The target is a helix-turn-helix transcriptional regulator from Priestia, possibly just one domain of the full protein. The site is a largely helical surface where hydrophobic side chains lie among charged ones, and the binder is a 125-residue nanobody.

Target sequence: MMNKTKKLYSYKRNEKLIQARKGRELTQKQTAAIFGTSRQYICQIERGERRPGPEFAEKLAKFFAMSVQDLR

Starting nanobody: EVQLVESGGGLVQPGGSLRLSCAASGVTGDFFLGGWFRQAPGKGREFVATHLRFSGSGRTNYADSVKGRFTISRDNAGNSVYLQMNSLRAEDTAVYYCLFQARSKSSSRGLYLYWGQGTQVTVSS

Predicted structure:
Amino acid sequence: MMNKTKKLYSYKRNEKLIQARKGRELTQKQTAAIFGTSRQYICQIERGERRPGPEFAEKLAKFFAMSVQDLR
Amino acid sequence: EVQLVESGGGLVQPGGSLRLSCAASGVTGDFFLGGWFRQAPGKGREFVATHLRFSGSGRTNYADSVKGRFTISRDNAGNSVYLQMNSLRAEDTAVYYCLFQARSKSSSRGLYLYWGQGTQVTVSS
């Protein structure tokens, strides 16, 4: 039986989020500041190392014109 | 077309106050974000403050360097955002840029992020 751990090791860059941020001429640091979070957290989300929680995912989706599913 | 009109910059003595305004025209009146960044000579653009409205409530975030001295607010009747700057210091000298996310009056477009042209704030004699 495959376990949950194999899915956790499949890091995928969120290219849609990265391009949405760059298209608005925002750095990761500026994006983090806008939302009151750390640059590291934004970087981790963009690299696929972390998923934003439900509330933050909704804020990001609205700001960047993305679906919540694109972020979680 | 969306236009941002920034005002309130100028020359002020240390310890003084200024109020910056950013008025958006060509928008439908619902916006998600209003904010301010600044850029001093020889430095990158630095975050100052944002006002985020999500699900009808507002949330503010401030740079540590301005907390307690600066206050961001919005005008619910108009599409304006303000920055009240108190106890100004020499290190607050910069060009201040309004950041505004709004929906154009054209209903075929979603929320877009707009930057102002900047207004100079100089804290000196």

Residues are numbered sequentially along each chain, not by an antibody scheme. The site includes the target's hydrophobic Ile34, Phe35 and Phe63, along with Glu58, Lys59 and Lys62. Every substitution is made in the nanobody, and each mutant is compared with the parent sequence, the best design so far. All structures and binding changes here are computed predictions, not measurements.

## Mutant 1: position 54

Phe54 in CDR2 rests against the target's Glu58, Lys59 and Lys62. Would you expect Phe54→Val to loosen the nanobody's hold?

Result: Yes, the predicted hold loosens, and no reliable pose emerges. Valine is probably too short to lie along those long side chains.

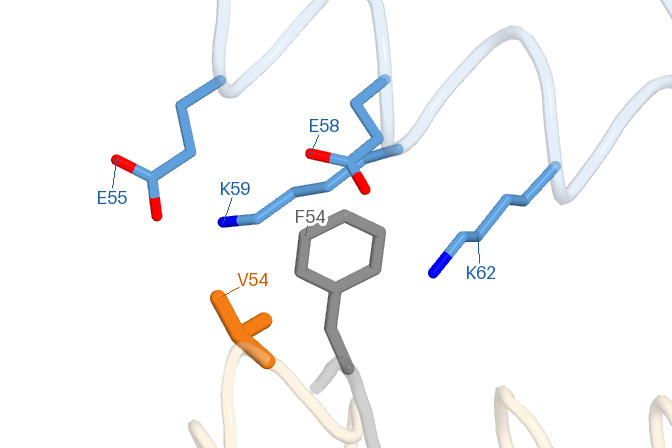
Phe54→Val near target Glu58, Lys59 and Lys62, with the old side chain gray, the new one orange and the target's residues blue. Dashes in these pictures mark polar contacts in a single prediction; the text follows the consensus of the predictions, so the two can differ.

## Mutant 2: positions 54 and 101

Gln101 in CDR3 touches the target's Phe63 and hydrogen-bonds to its backbone, while Phe54 lies on the charged patch. Does Phe54→Glu/Gln101→Phe gain or lose affinity?

Result: It loses predicted affinity, and its placement is uncertain. Losing either the ring at 54 or the hydrogen-bonding amide at 101 could be responsible.

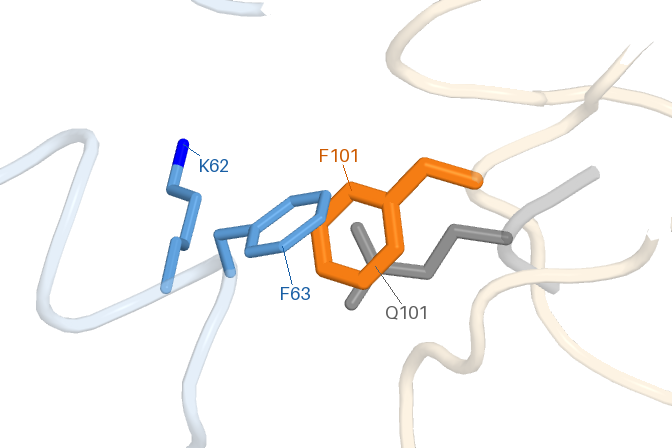
Gln101→Phe beside target Lys62 and Phe63.

## Mutant 3: position 50

Thr50 in CDR2 contacts the target's Ile34 and hydrogen-bonds to its backbone. Does Thr50→Trp damage binding?

Result: It does; modelled binding suffers, with no dependable pose. Tryptophan likely crowds a spot suited to a small hydroxyl-bearing side chain.

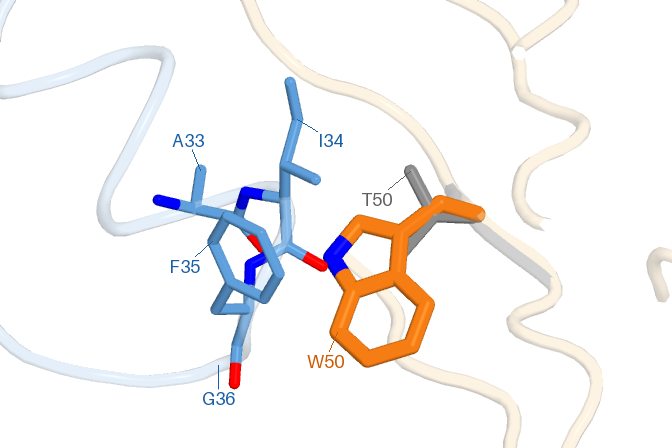
Thr50→Trp overlaid on the parent's pose, near target Ala33, Ile34 and Phe35.

## Mutant 4: position 32

Phe32 in CDR1 sits against the target's Lys62 and Phe63. Should Phe32→Leu weaken the grip?

Result: Yes, the computed grip weakens, and the docking is unclear. Leucine is still hydrophobic, but may offer too little flat surface.

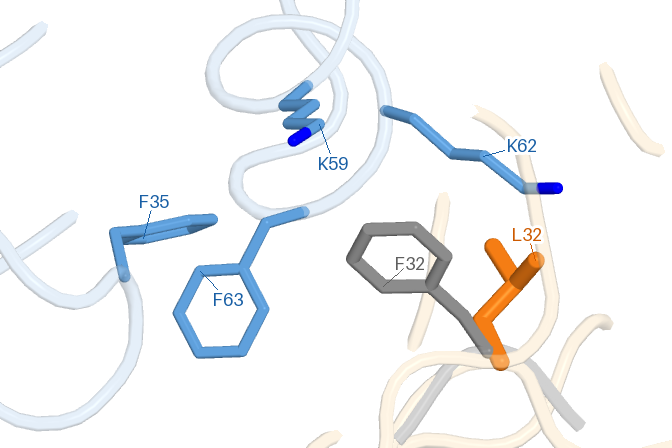
Phe32→Leu overlaid on the parent's pose, near target Lys62 and Phe63.

## Mutant 5: position 32

The parent's Phe32 still meets the target's Lys62 and Phe63. Does affinity rise or fall with Phe32→Trp?

Result: Predicted affinity rises sharply, and this becomes the parent sequence. Trp32 keeps both contacts and also reaches the target's Phe35, so the broader ring probably covers the hydrophobic surface more fully. Elsewhere, the nanobody's Phe47 picks up target Ile34, while its Leu113 lets go of target Leu26.

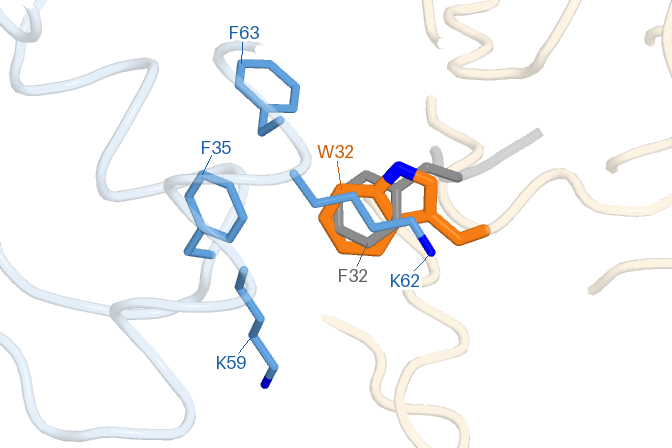
Phe32→Trp with target Phe35, Lys62 and Phe63.

## Mutant 6: positions 59 and 111

The nanobody's Arg59 sits near a like charge, the target's Lys59, and Leu111 in CDR3 touches target Lys62. Is Arg59→Tyr/Leu111→Phe harmful to binding?

Result: It is; predicted binding suffers badly. Tyr59 only grazes the target's Phe35 and Gly36, and Phe111 trades Lys62 for a faint contact with target Arg24. The nanobody's Phe47 also loses target Ile34. Any relief of charge repulsion seems outweighed by poorer packing.

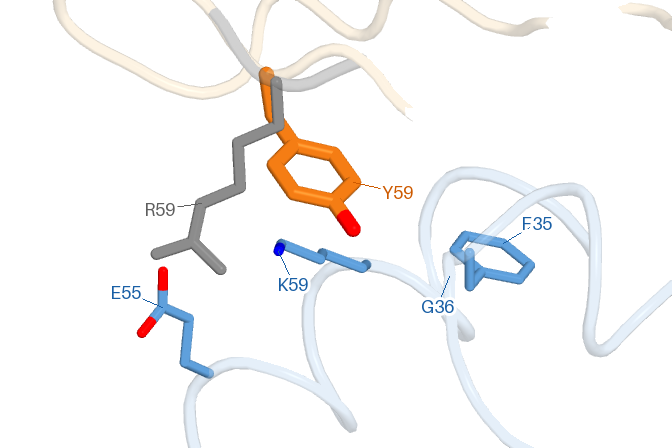
Arg59→Tyr near target Phe35, Gly36 and Lys59.

## Mutant 7: position 50

Thr50 both touches and hydrogen-bonds to the target's Ile34. Would you expect Thr50→Ala to loosen the hold?

Result: Yes, the modelled hold loosens. Ala50 has no hydrogen bond and hardly reaches Ile34. The nanobody's Leu52 gains contact with that residue, but its Phe54 loses target Glu58. With both larger and smaller replacements faring worse, threonine's size and hydroxyl appear well matched here.

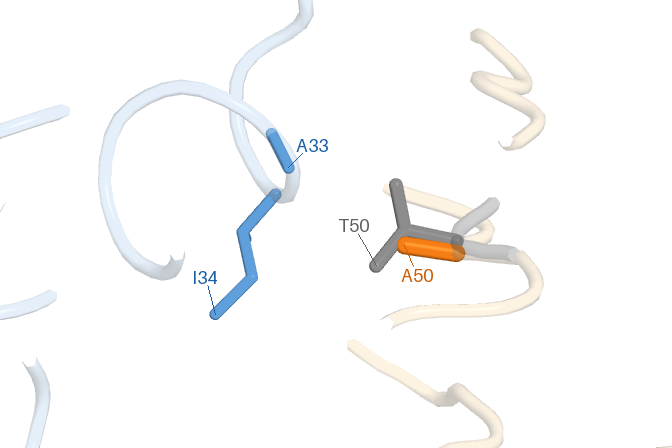
Thr50→Ala beside target Ala33 and Ile34.

## Mutant 8: positions 101 and 111

Gln101 bonds to the backbone of the target's Phe63, and Leu111 leans on target Lys62. Does Gln101→Tyr/Leu111→Asp gain or lose affinity?

Result: It loses a great deal of predicted affinity and has no trustworthy pose. Aspartate could in principle pair with the lysine, but the lost amide, the lost hydrophobic contact or both may matter more.

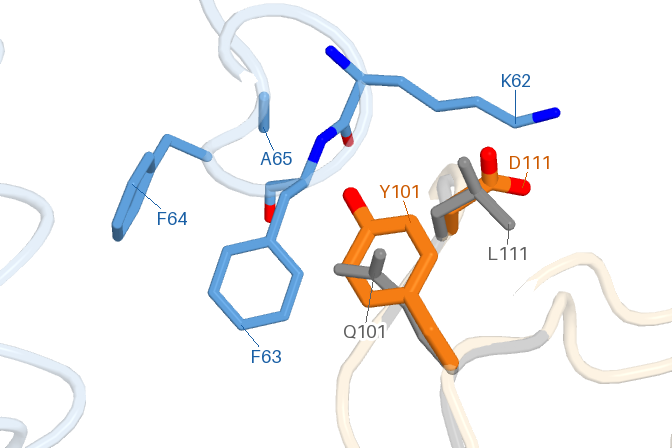
Gln101→Tyr/Leu111→Asp overlaid on the parent's pose, near target Lys62, Phe63 and Ala65.

## Mutant 9: position 54

In this parent, Phe54 spans the target's Glu55, Glu58, Lys59 and Lys62. Does Phe54→Gly impair binding?

Result: It does; computed binding declines. Gly54 makes no consistent contact with the target. Charged side chains have greasy carbon stems, and the ring probably earns its place by covering them.

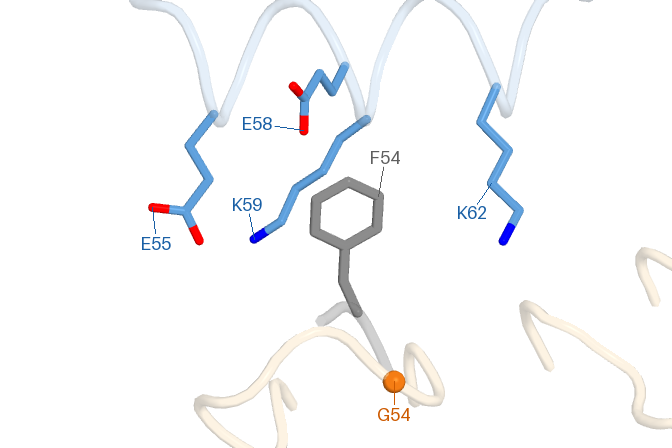
Phe54→Gly near target Glu55, Glu58, Lys59 and Lys62.

## Mutant 10: position 52

Leu52 in CDR2 rests on the target's Phe35. Would Leu52→Trp slacken the grip?

Result: Yes, the predicted grip is much weaker. Trp52 keeps Phe35 and adds the target's Lys59 and Phe63, so the contacts alone don't explain the drop. The ring may crowd the surface that the nanobody's Trp32 already uses.

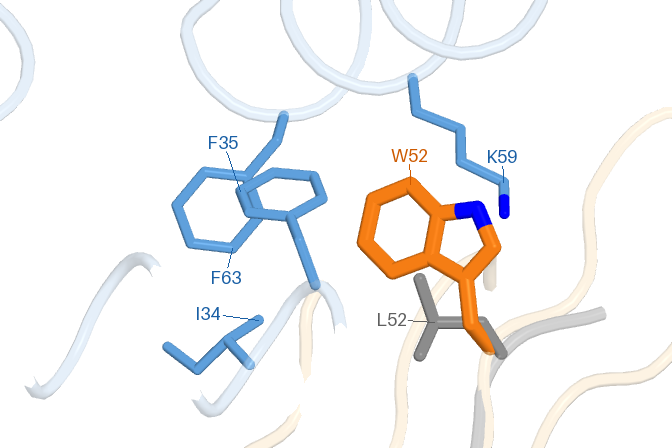
Leu52→Trp with target Phe35, Lys59 and Phe63.

## Mutant 11: positions 54 and 113

Phe54 covers the target's charged patch, and Leu113 in CDR3 touches target Arg24 and Phe63. Which way does affinity move with Phe54→Gly/Leu113→Lys?

Result: Predicted affinity falls steeply, leaving the pose in doubt. Phe54→Gly alone cost less, so Lys113 seems to add harm, perhaps by putting a positive charge between an arginine and a hydrophobic ring.

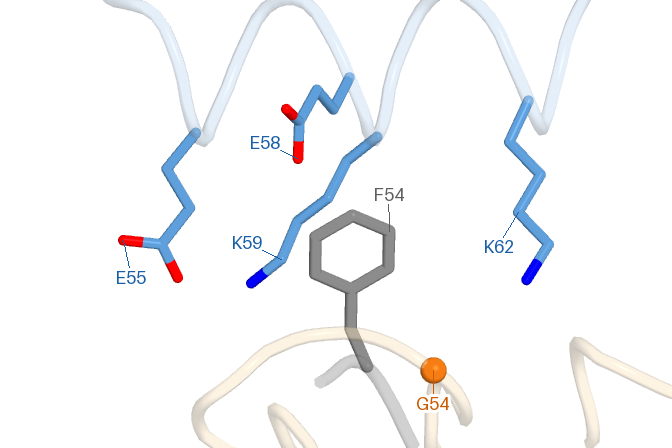
Phe54→Gly, from the double mutant, near target Glu55, Glu58, Lys59 and Lys62.

## Mutant 12: positions 59 and 113

The nanobody's Arg59 lies close to the target's Lys59, while Leu113 meets target Arg24 and Phe63. Does Arg59→Gln/Leu113→Phe damage binding?

Result: It does; modelled binding is far worse. Gln59 hydrogen-bonds to the backbone of target Phe35, Phe113 adds target Leu26, and the nanobody's Leu52 gains target Ile34. However, framework residue Arg45 loses a backbone hydrogen bond to target Gln30, and the nanobody's Phe47 loses Ile34. The binder may have shifted unfavorably, though neither substitution can be singled out.

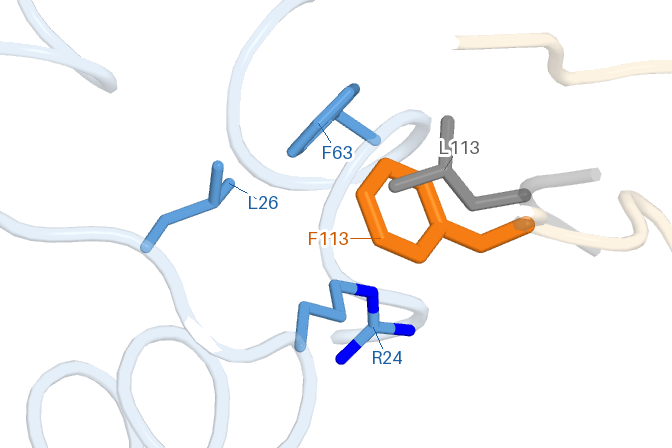
Leu113→Phe with target Arg24, Leu26 and Phe63.

## Mutant 13: position 33

Leu33 in CDR1 lies against the target's Phe63. Would you expect Leu33→Tyr to loosen the hold?

Result: Yes, the computed hold loosens greatly, and no convincing pose is found. A longer ring with a polar tip may not fit this hydrophobic spot.

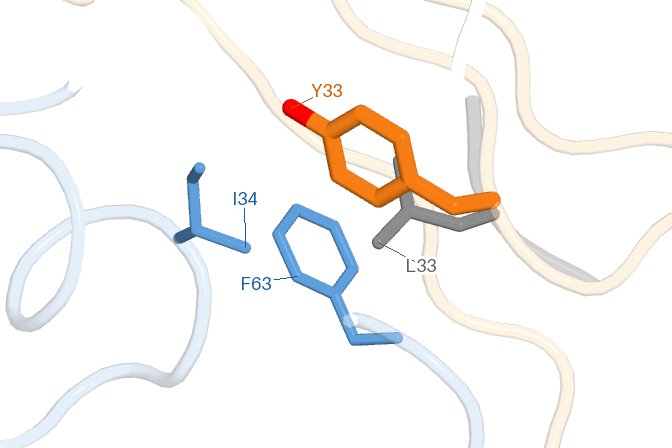
Leu33→Tyr near target Ile34 and Phe63.

## Mutant 14: position 101

Gln101 touches the target's Phe63 and hydrogen-bonds to its backbone. Does Gln101→Asn gain or lose affinity?

Result: It gains predicted affinity and becomes the parent sequence. Asn101 keeps both interactions, and the nanobody's Leu113 regains target Leu26. The shorter amide may let CDR3 settle more snugly.

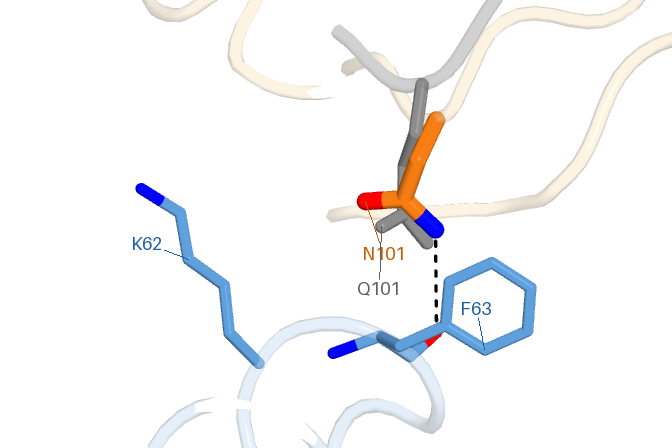
Gln101→Asn beside target Lys62 and Phe63.

## Mutant 15: position 101

Asn101 now supplies the contact and backbone hydrogen bond to the target's Phe63. Is Asn101→Leu harmful to binding?

Result: It is; predicted binding drops sharply, with no reliable placement. Leucine is similar in size but its side chain cannot hydrogen-bond, which points to the amide as the important feature.

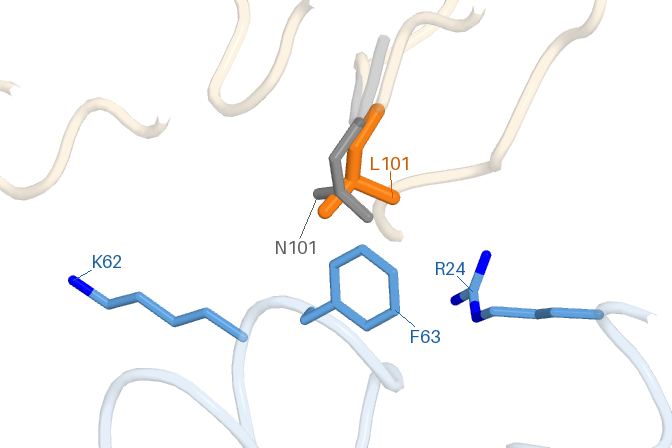
Asn101→Leu near target Arg24, Lys62 and Phe63.

## Mutant 16: positions 32 and 113

Trp32 contacts the target's Lys59, Lys62 and Phe63, and Leu113 contacts target Leu26 and Phe63. Should Trp32→Asp/Leu113→Lys weaken the grip?

Result: Yes, the modelled grip is far weaker and the pose uncertain. Both substitutions put charges against Phe63, probably at a cost that nearby lysines cannot repay by attracting the aspartate.

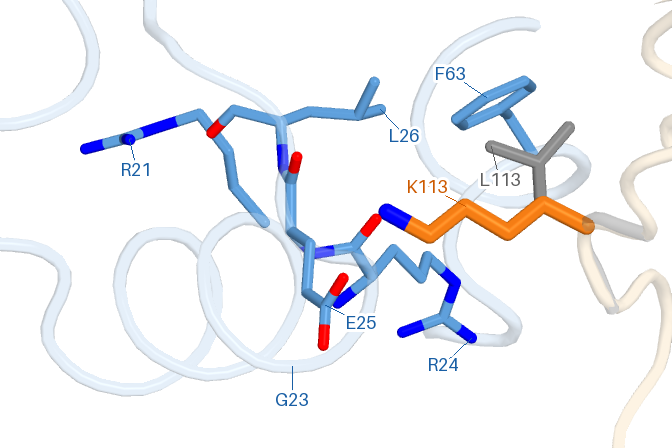
Leu113→Lys overlaid on the parent's pose, near target Arg24, Leu26 and Phe63.

## Mutant 17: positions 52 and 111

Leu52 touches the target's Phe35, and Leu111 touches target Lys62. Does affinity rise or fall with Leu52→Ile/Leu111→Tyr?

Result: Predicted affinity rises, and both substitutions enter the parent sequence. Each new residue keeps its predecessor's partner, while the nanobody's Leu33 gains target Phe35 and its Phe54 gains target Glu55. Isoleucine's branching may refine the fit, or tyrosine may lie well along the lysine, but their contributions cannot be separated.

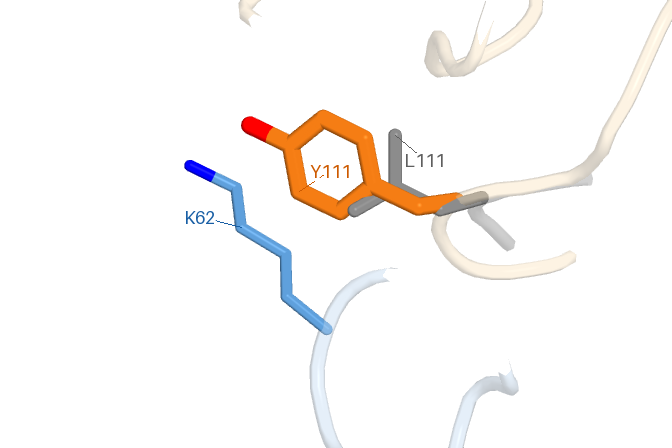
Leu111→Tyr beside target Lys62.

## Mutant 18: positions 99 and 113

Leu99 in CDR3 just brushes the target's Ile34, and Leu113 rests on target Leu26 and Phe63. Does Leu99→Lys/Leu113→Ala damage binding?

Result: It does; computed binding suffers heavily, and the docking is unresolved. A charge beside Ile34, a gap beside Phe63 or both could account for it.

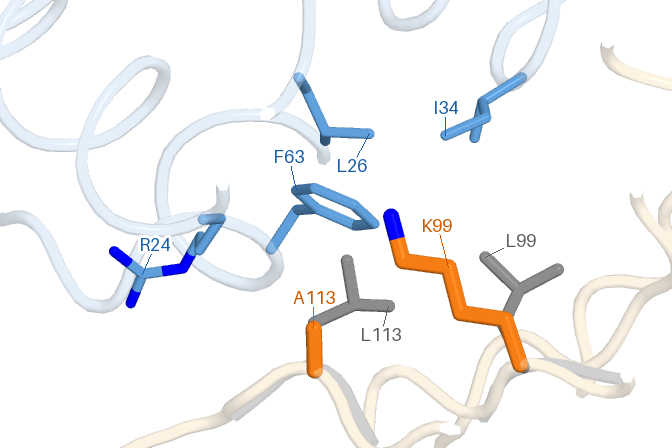
Leu99→Lys/Leu113→Ala overlaid on the parent's pose, near target Leu26, Ile34 and Phe63.

## What this target wants

The best design is mutant 17, carrying Phe32→Trp/Leu52→Ile/Gln101→Asn/Leu111→Tyr. Its interface is confidently modelled, and it is predicted to bind far better than the starting nanobody.

Final sequence: EVQLVESGGGLVQPGGSLRLSCAASGVTGDFWLGGWFRQAPGKGREFVATHIRFSGSGRTNYADSVKGRFTISRDNAGNSVYLQMNSLRAEDTAVYYCLFNARSKSSSRGYYLYWGQGTQVTVSS

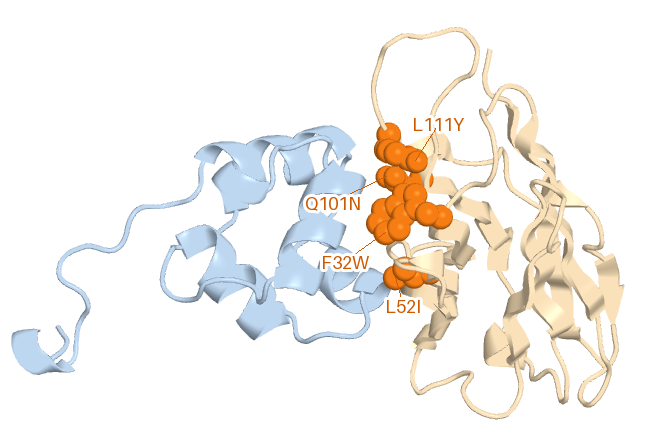
The final complex, with the target pale blue, the nanobody pale orange and the side chains that differ from the start as orange spheres.

The predictions favor close hydrophobic coverage of the target's Ile34, Phe35 and Phe63. On the nanobody, that means a broad aromatic ring at 32 and medium aliphatic side chains at 33, 52 and 113, supported by framework Phe37 and Phe47. The target's charged patch around Lys62 seems best met by rings: Phe54, and perhaps Tyr111, which was only tried together with Ile52.

They also favor small polar side chains that hydrogen-bond to the target's backbone: Thr50 to Ile34, and Asn101 to Phe63. The framework's Asn61 and Arg45 add further hydrogen bonds.

The changes to avoid, by these predictions, are bulky rings at nanobody positions 33, 50 and 52, smaller side chains at 32, 50 and 54, and loss of the amide at 101. Every mutant that introduced a charge fared worse, as did both that replaced the nanobody's Arg59, but all carried a second substitution, so those lessons are less certain.